Interviewer: This site on an SprT-like domain-containing protein mixes greasy and aromatic side chains with polar and charged ones, across loops and helices. A binder has to cover the first kind without burying the second unpartnered. Ours is a nanobody, numbered sequentially along the chain rather than by an antibody scheme.

The target is: MKIEKIKLPIYHGTLIVIKTKKMSKVAAKYDLKNCDDCDAITFVRSNKKGIKKYFVAFENAKPSIIAHETVHVVNYIYQHHCIELDRFNDEPQAYLTGFIFDEIYKSLNKKNGNKQQ

The starting design is: QVQLQESGGGLVQTGGSLRLSCKASGRGYRIIMMAWSRQAPGKQREFVASIFMRSGSTYYSGSVKGRFTVSRDNAKETVYLQMNDLKPEDSAVYYCAALVRPLDNPGGPPIDYWGRGTQVTVSS

Folding the sequences together gives this model.
């Protein structure tokens, strides 16, 4: 299980990318139900001050799976700030989506090295 | 590199209004979005509002929606935060931010820059 933490620009909080060979280990560690055989899962945790950690875990890192989970992460970020989606005002959603996708993709394809670069 | 300078903070009574300004300066970057966050003592910095420079699109946190308005003046390279119906819980240091892309690396990740902040204090 490999875990990488990425600070979110502007919206605060942390994106936590988990790469695993066995999703059941992630499910056990974070007390997640009904996801023992999932290719990927997104979930949120917060502290008492309301600071959010947005977890996304992958057994399989195909771009389509990353895109699927990226939508969930973006929606959780907006839900936390009570921001409503608007298809006629979607530029902020588009930029955040690209950022989240790129960070997940880089994290899942990272070899030995520093995550800060 | 982008430099950000906030102004307009101060002391105001509950129910009052205040207008913050933030001037951006710098070259070699495209500013995608400018934003306001705030930090009260003992709390983490929290998102308040944002405005996208190309489209003019605005987003607000639920705690300020309907009371605060973000706007821009592209000719002055300035964004504003109009704060109405202020409450004691709005007391904080308000920070301006810019989310940018370098012109020489448009495929790279966007970078956020932050100002030094301006204090807003709402008395009961």
């Amino acid at each position: 299980m490999k875990i990488e933490k990425i600070k979110l620009p502007i919206y605060h909080g942390t994106l936590i990318v988990i790469k695993t060979k066995k999703m059941s280990k992630v499910a056990a560690k974070y007390d997640l139900k009904n996801c023992d055989d999932c290719d990927a899962i997104t979930f949120v945790r917060s502290n008492k001050k309301g600071i959010k950690k947005y977890f996304v875990a992958f057994e399989n890192a195909k771009p389509s799976i990353i895109a699927h989970e990226t939508v969930h992460v973006v929606n959780y970020i907006y839900q936390h700030h009570c921001i409503e989606l608007d298809r006629f005002n979607d530029e902020p959603q588009a930029y955040l989506t690209g950022f989240i996708f790129d960070e997940i993709y880089k994290s899942l394809n990272k070899k030995n090295g520093n995550k800060q670069q | 590199q982008v430099q950000l300078q906030e102004s307009g903070g101060g002391l105001v009574q509950t129910g009052g209004s205040l207008r913050l300004s933030c001037k951006a300066s710098g070259r070699g970057y495209r500013i995608i979005m400018m934003a306001w966050s705030r930090q009260a003592p003992g709390k983490q910095r929290e998102f308040v509002a944002s405005i996208f420079m190309r489209s003019g699109s605005t987003y607000y946190s639920g705690s300020v929606k309907g009371r605060f308005t973000v706007s821009r003046d592209n000719a002055k390279e300035t964004v504003y935060l109009q704060m109405n119906d202020l409450k004691p819980e709005d007391s904080a240091v308000y920070y301006c931010a810019a989310l940018v892309r370098p012109l020489d690396n448009p495929g790279g990740p966007p970078i956020d820059y932050w100002g030094r902040g301006t204090q807003v204090t709402v008395s009961s």

What are we judging by?

Designer: Every structure and outcome here is computed, not measured. Each candidate is compared with its parent, the best design so far.

Interviewer: Take F52W with P109G. Phe52, in the binder's CDR2, rests against target Glu91, Pro92 and Tyr95, while Pro109 in CDR3 grazes target Glu103 and Lys106. Does the pair weaken or strengthen the grip?

Designer: It is predicted to weaken it, and no reliable pose emerges. Tryptophan may be too bulky, or glycine may loosen the loop; the two can't be separated.

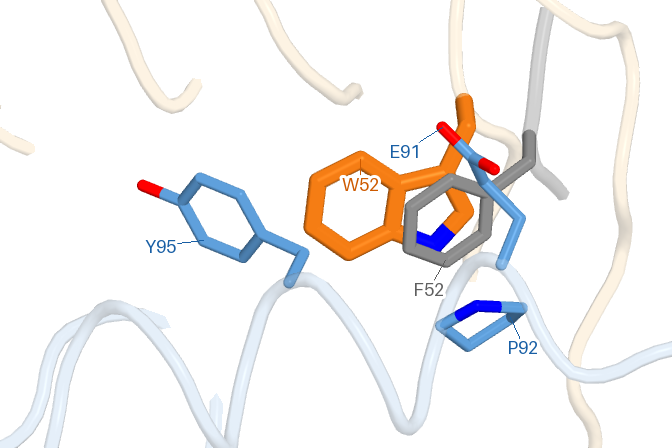
F52W beside target Glu91, Pro92 and Tyr95, with the old side chain gray, the new one orange and target residues blue. The close-ups each come from a single predicted structure, whose polar contacts are dashed; the text goes by what most predictions agree on, which may be fewer bonds.

Interviewer: Leu99 in CDR3 lies against target Ile10. Is L99M an upgrade?

Designer: No, a predicted downgrade, with no dependable placement. In these surroundings, flexible methionine may fit less snugly than branched leucine.

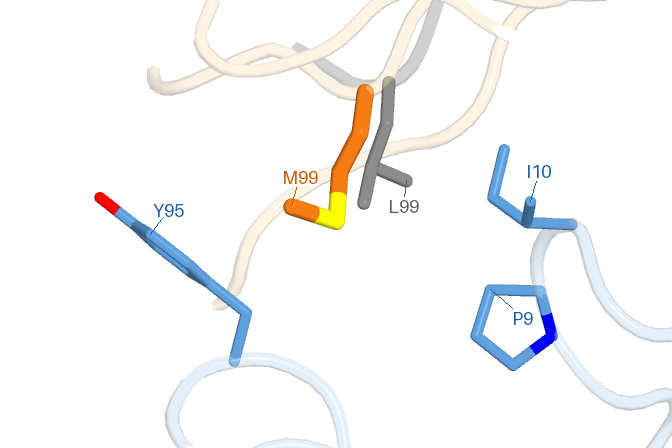
L99M with target Pro9, Ile10 and Tyr95.

Interviewer: F52L and L99Q alter both the ring against target Glu91, Pro92 and Tyr95 and the leucine on target Ile10. Is complex formation favoured or disfavoured?

Designer: Disfavoured in the prediction, and the pose is uncertain. Losing an aromatic face could hurt, as could putting a polar amide against isoleucine.

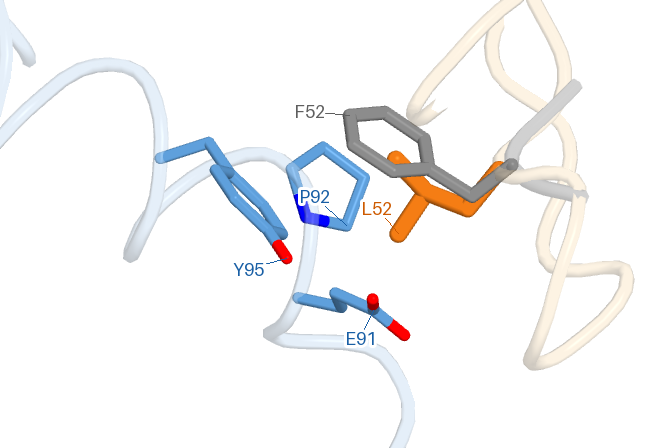
F52L overlaid on the parent's pose, with target Glu91, Pro92 and Tyr95.

Interviewer: Asn105 in CDR3 has no lasting contact with the target. Would N105D strengthen binding?

Designer: No, predicted binding stays roughly where it was. Aspartate finds no partner either, so its charge presumably stays in water. We keep the parent.

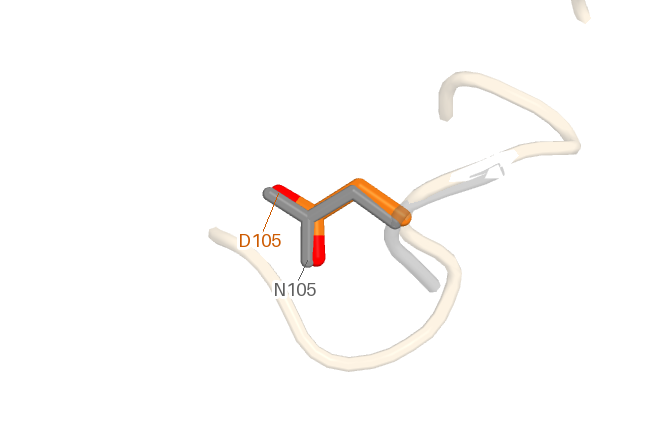
N105D, with the parent overlaid on the new pose and no target residue close enough to draw.

Interviewer: Gly108, in the same loop, also lacks a steady contact. Does G108R weaken or strengthen the grip?

Designer: Neither; the modelled grip is essentially unchanged. Arginine doesn't engage the target, and the loop seems to have room for it. The parent stays.

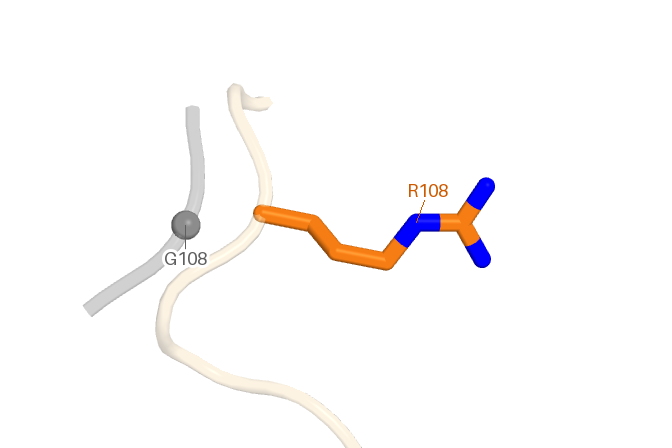
G108R, with no target residue near enough to show.

Interviewer: Ile32 in CDR1 leans on target Tyr95, which Arg101 in CDR3 only brushes. Is I32L with R101S an upgrade?

Designer: Yes, a predicted upgrade, and it becomes the parent. Leu32 stays on Tyr95, while Ser101 sits against that tyrosine and hydrogen-bonds to it. The binder shifts: its Arg30 gains a salt bridge with target Glu91 and a hydrogen bond to Tyr95, and its Met33 reaches target Tyr11. Binder Phe47 leaves target Ile10 and Tyr11, and Phe52 leaves Glu91. A small hydroxyl side chain may allow a closer approach than arginine does, though neither edit is tested alone.

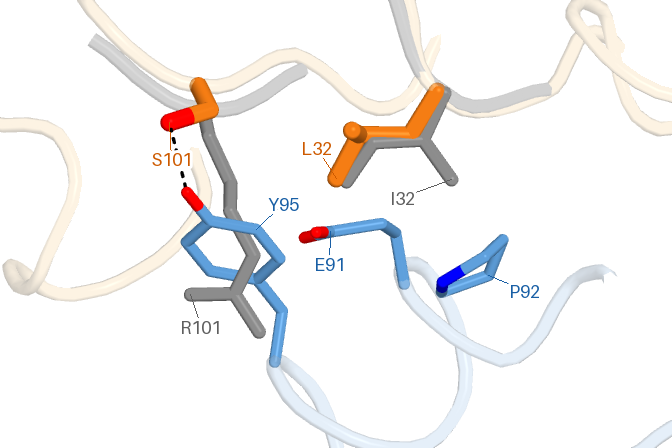
I32L and R101S by target Glu91, Pro92 and Tyr95, with the parent overlaid on the new pose.

Interviewer: Now R30M with A98L. Binder Arg30 holds target Glu91 and Tyr95, and Ala98 in CDR3 just skims target Ile10. Is the complex favoured or disfavoured?

Designer: Disfavoured, by computation. Met30 makes no steady contact, and Leu98 still only skims Ile10. Binder Trp114 gains contact with target His12, but binder Ala97 comes off Ile10. The likeliest cost is losing arginine's charge and hydrogen-bond donors, although A98L may contribute.

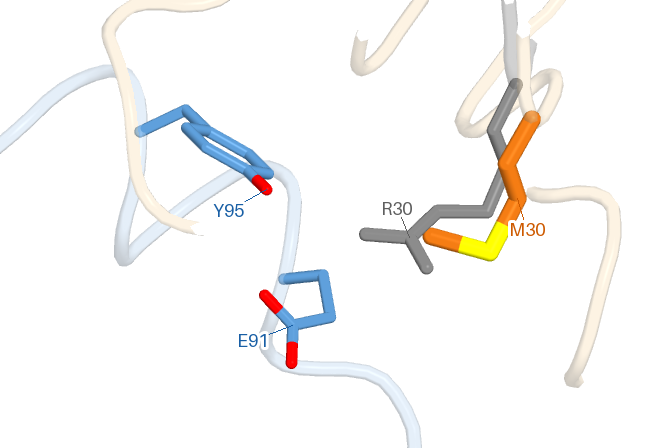
R30M with target Glu91 and Tyr95.

Interviewer: Binder Phe52 now lies on target Ile83 and Pro92, and Ser101 bonds to target Tyr95. Would F52L with S101R strengthen binding?

Designer: No, the predicted grip weakens. Leu52 touches target Glu91 and Pro92, and Arg101 has no stable partner. The pose moves, returning binder Phe47 to target Ile10, Tyr11 and Ile83, but breaking both Arg30 interactions and Met33's contact with Tyr11. This near reversal suggests that serine supports the Arg30 arrangement, though F52L clouds the comparison.

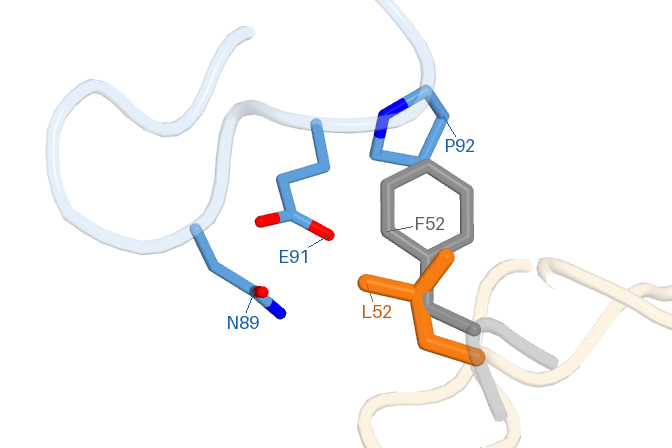
F52L near target Asn89, Glu91 and Pro92, with the parent overlaid on the new pose.

Interviewer: Met33 in CDR1 covers target Ile10 and Tyr11. Asp112 in CDR3 touches target Pro9 and Ile10 and hydrogen-bonds to Ile10's backbone. Do M33F and D112F weaken or strengthen the grip?

Designer: They weaken it greatly in the prediction, leaving no credible pose. Phenylalanine can't replace aspartate's hydrogen bond, and two new rings may crowd Ile10.

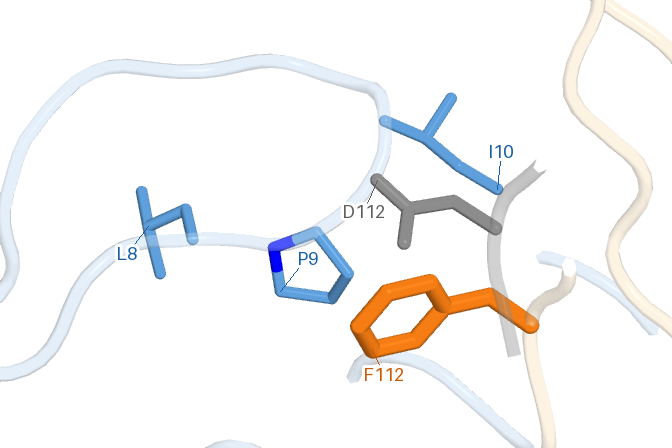
D112F with target Leu8, Pro9 and Ile10.

Interviewer: What about M33L with L99M? Binder Met33 touches target Ile10 and Tyr11, and Leu99 touches Ile10. An upgrade?

Designer: Yes, a computed upgrade, and both edits carry forward. Leu33 keeps only Ile10, while Met99 spans Ile10 and target Pro92. Binder Ala35 and Ala97 lose touch with Ile10. Since L99M alone does worse in the starting design, its value apparently depends on context, perhaps Leu33 or the shifted pose.

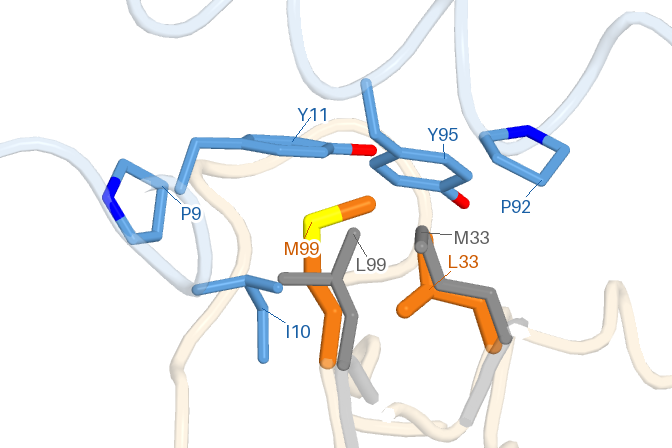
L99M and M33L among target Pro9, Ile10, Tyr11, Pro92 and Tyr95.

Interviewer: F52I replaces the ring lying on target Ile83 and Pro92. Is complex formation favoured or disfavoured?

Designer: Strongly disfavoured in the model, with no trustworthy pose. This edit stands alone, so hydrophobicity evidently isn't enough. Phenylalanine's flat shape and size probably matter, which also fits the poorer candidates carrying leucine or tryptophan there.

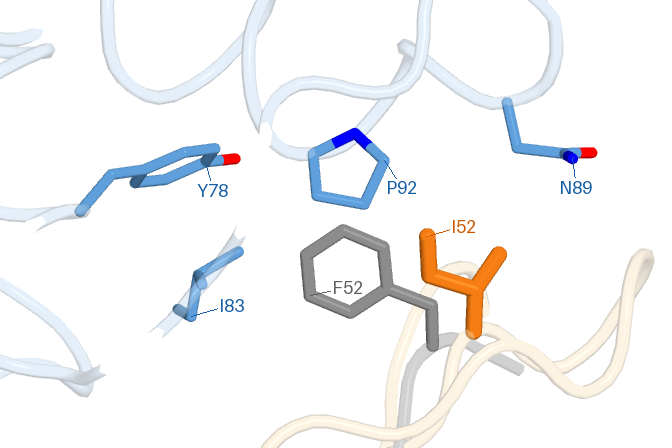
F52I with target Tyr78, Ile83, Asn89 and Pro92.

Interviewer: Binder Leu33 rests on target Ile10, and Ser101 touches and bonds to target Tyr95. Would L33A with S101G strengthen binding?

Designer: No, it is expected to weaken the grip severely, and the binder can't be placed with confidence. The pair removes nonpolar bulk and a hydroxyl, plausibly loosening two anchors at once.

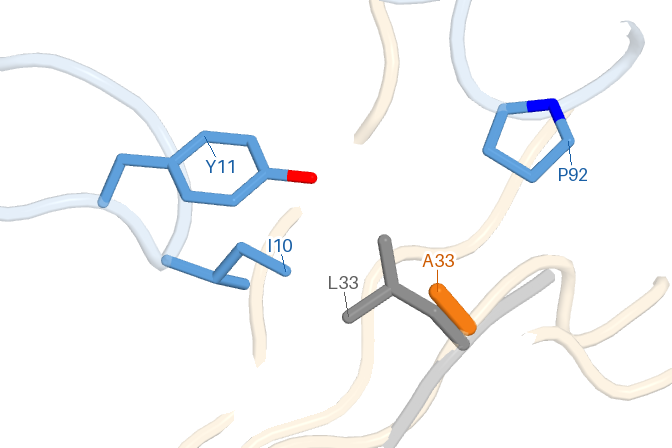
L33A with target Ile10, Tyr11 and Pro92.

Interviewer: Gly107 and Gly108 in CDR3 both graze target Tyr95. Do G107Y and G108Y weaken or strengthen the grip?

Designer: Neither, according to the prediction, so the parent stands. Tyr107 finds no steady contact and Tyr108 only grazes Tyr95, although binder Phe47 picks up target Tyr11. The added rings apparently bury little surface.

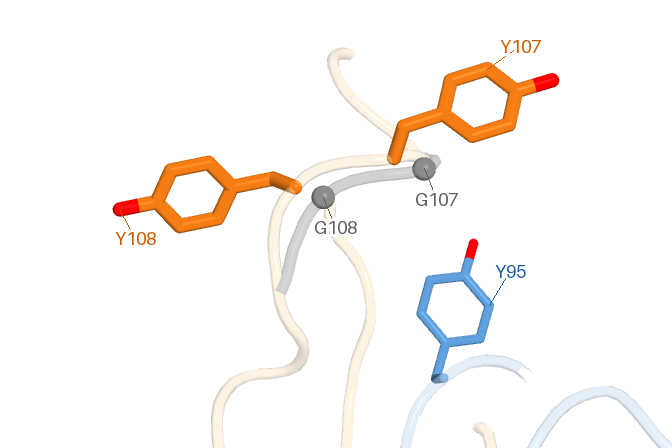
G107Y and G108Y near target Tyr95.

Interviewer: Binder Leu32 sits on target Tyr95, and Tyr59 in CDR2 lies along target Cys82, Ile83 and Glu84. Is L32Y with Y59H an upgrade?

Designer: No, a large predicted downgrade, without a convincing pose. Tyrosine may be too big at 32, or the smaller, more polar histidine may cover that target loop poorly.

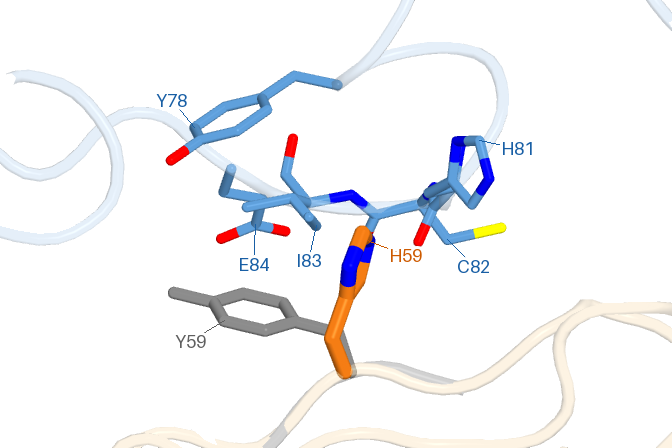
Y59H overlaid on the parent's pose, with target Tyr78, His81, Cys82, Ile83 and Glu84.

Interviewer: Ser50 in CDR2 makes no consistent contact with the target. Is the complex favoured or disfavoured by S50V?

Designer: Favoured in the prediction, making this the parent. Val50 meets target Ile83, joining binder Phe52 and Tyr59 around it. A small nonpolar side chain probably fills space that serine leaves open.

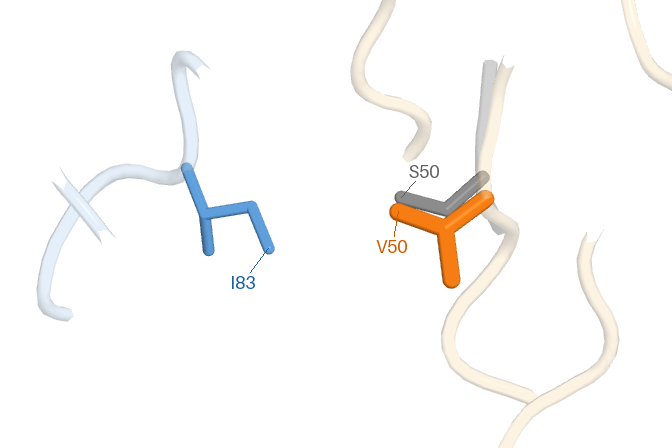
S50V with target Ile83.

Interviewer: In this parent, Ser55 in CDR2 touches target Asn89, and the backbone of binder Gly107 hydrogen-bonds to target Tyr95. Would S55H with G107N strengthen binding?

Designer: No, the modelled grip weakens. His55 keeps Asn89 and adds a hydrogen bond to the backbone of target Phe88. Asn107 loses contact, and binder Pro106's backbone bonds to Tyr95 instead. The contacts don't clearly explain the decline; the rearranged loop may fit less well.

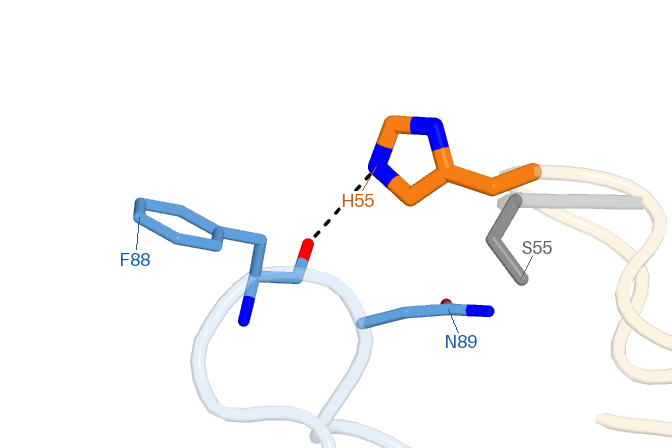
S55H with target Phe88 and Asn89.

Interviewer: Take G107A with G108M. Binder Gly107 makes that backbone bond to target Tyr95, and Gly108 brushes the same residue. Weaker or stronger?

Designer: Much weaker, as predicted binding goes. Ala107 disengages, Met108 only brushes Tyr95, and Pro106 again takes the hydrogen bond. Binder Pro110 also comes off target Phe99. Glycine may permit a backbone shape that this parent relies on. The two tyrosines are tolerated in the previous parent, which lacks the Gly107 bond, so the need seems conditional.

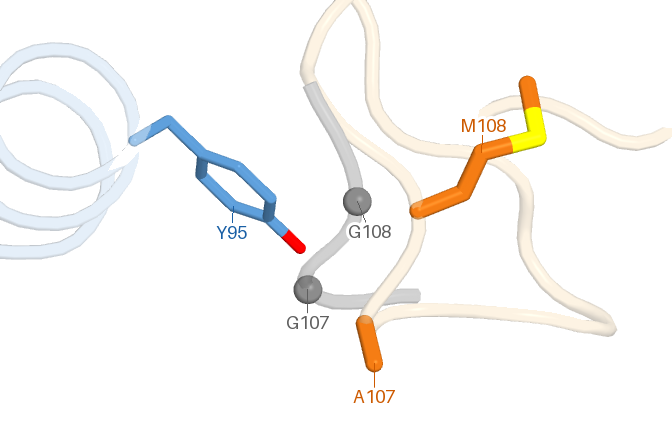
G107A and G108M near target Tyr95.

Interviewer: Binder Tyr59 stretches along target Cys82, Ile83 and Glu84. Is Y59I an upgrade?

Designer: No, a predicted downgrade. Ile59 touches target Ile83 and Pro92, and the pose shifts. Binder Ala35 gains target Ile10 and Phe47 gains Ile10 and Tyr11, but Val50 and Phe52 leave Ile83, and Ser55 leaves target Asn89. Tyrosine's reach seems to keep CDR2 seated, which would fit the histidine candidate too.

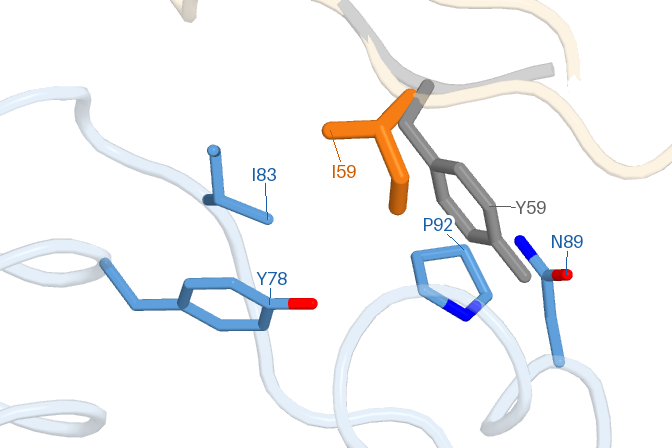
Y59I by target Tyr78, Ile83, Asn89 and Pro92, with the parent overlaid on the new pose.

Interviewer: Which design comes out best overall?

Designer: The one carrying I32L, M33L, S50V, L99M and R101S. It is predicted to bind far better than the start, with a confidently modelled interface.

Its sequence is: QVQLQESGGGLVQTGGSLRLSCKASGRGYRILLMAWSRQAPGKQREFVAVIFMRSGSTYYSGSVKGRFTVSRDNAKETVYLQMNDLKPEDSAVYYCAAMVSPLDNPGGPPIDYWGRGTQVTVSS

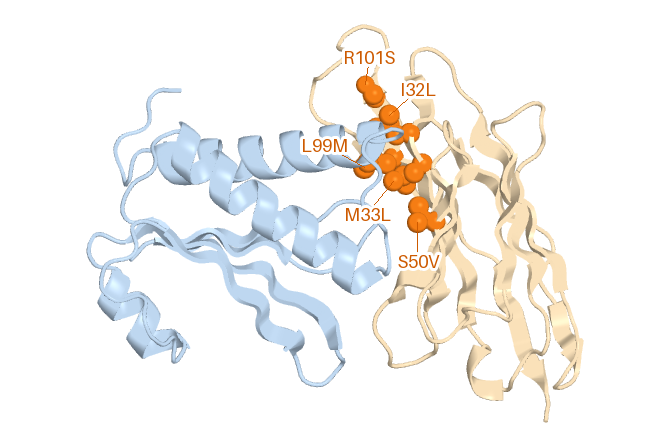
The final complex, with the target pale blue, the binder pale orange and side chains that differ from the start as orange spheres.

Interviewer: So what does this target want from a binder?

Designer: The predictions favour well-fitted cover of three patches. Around target Ile10, they favour binder Leu33 and Met99 together, with Asp112 bonding to the target backbone. Framework Trp114 adds cover there and joins Ser37 and Arg45 at target His12, though those three are never varied.

Around target Ile83 and Pro92, they favour a small hydrophobic Val50 beside the aromatic Phe52 and Tyr59. Around target Tyr95, they favour nonpolar contact from Leu32 and Pro110, plus hydrogen bonds from the small Ser101, the Gly107 backbone and Arg30, whose positive charge also pairs with target Glu91.

They argue against aliphatic replacements at binder positions 52 and 59. With less certainty, since those edits come in pairs, they also argue against removing the polar groups at 30, 101 and 112, making 33 tiny or aromatic, or replacing Gly107 once it bonds to the target. Adding charge at 105 or 108, where nothing pairs with it, brings no predicted gain.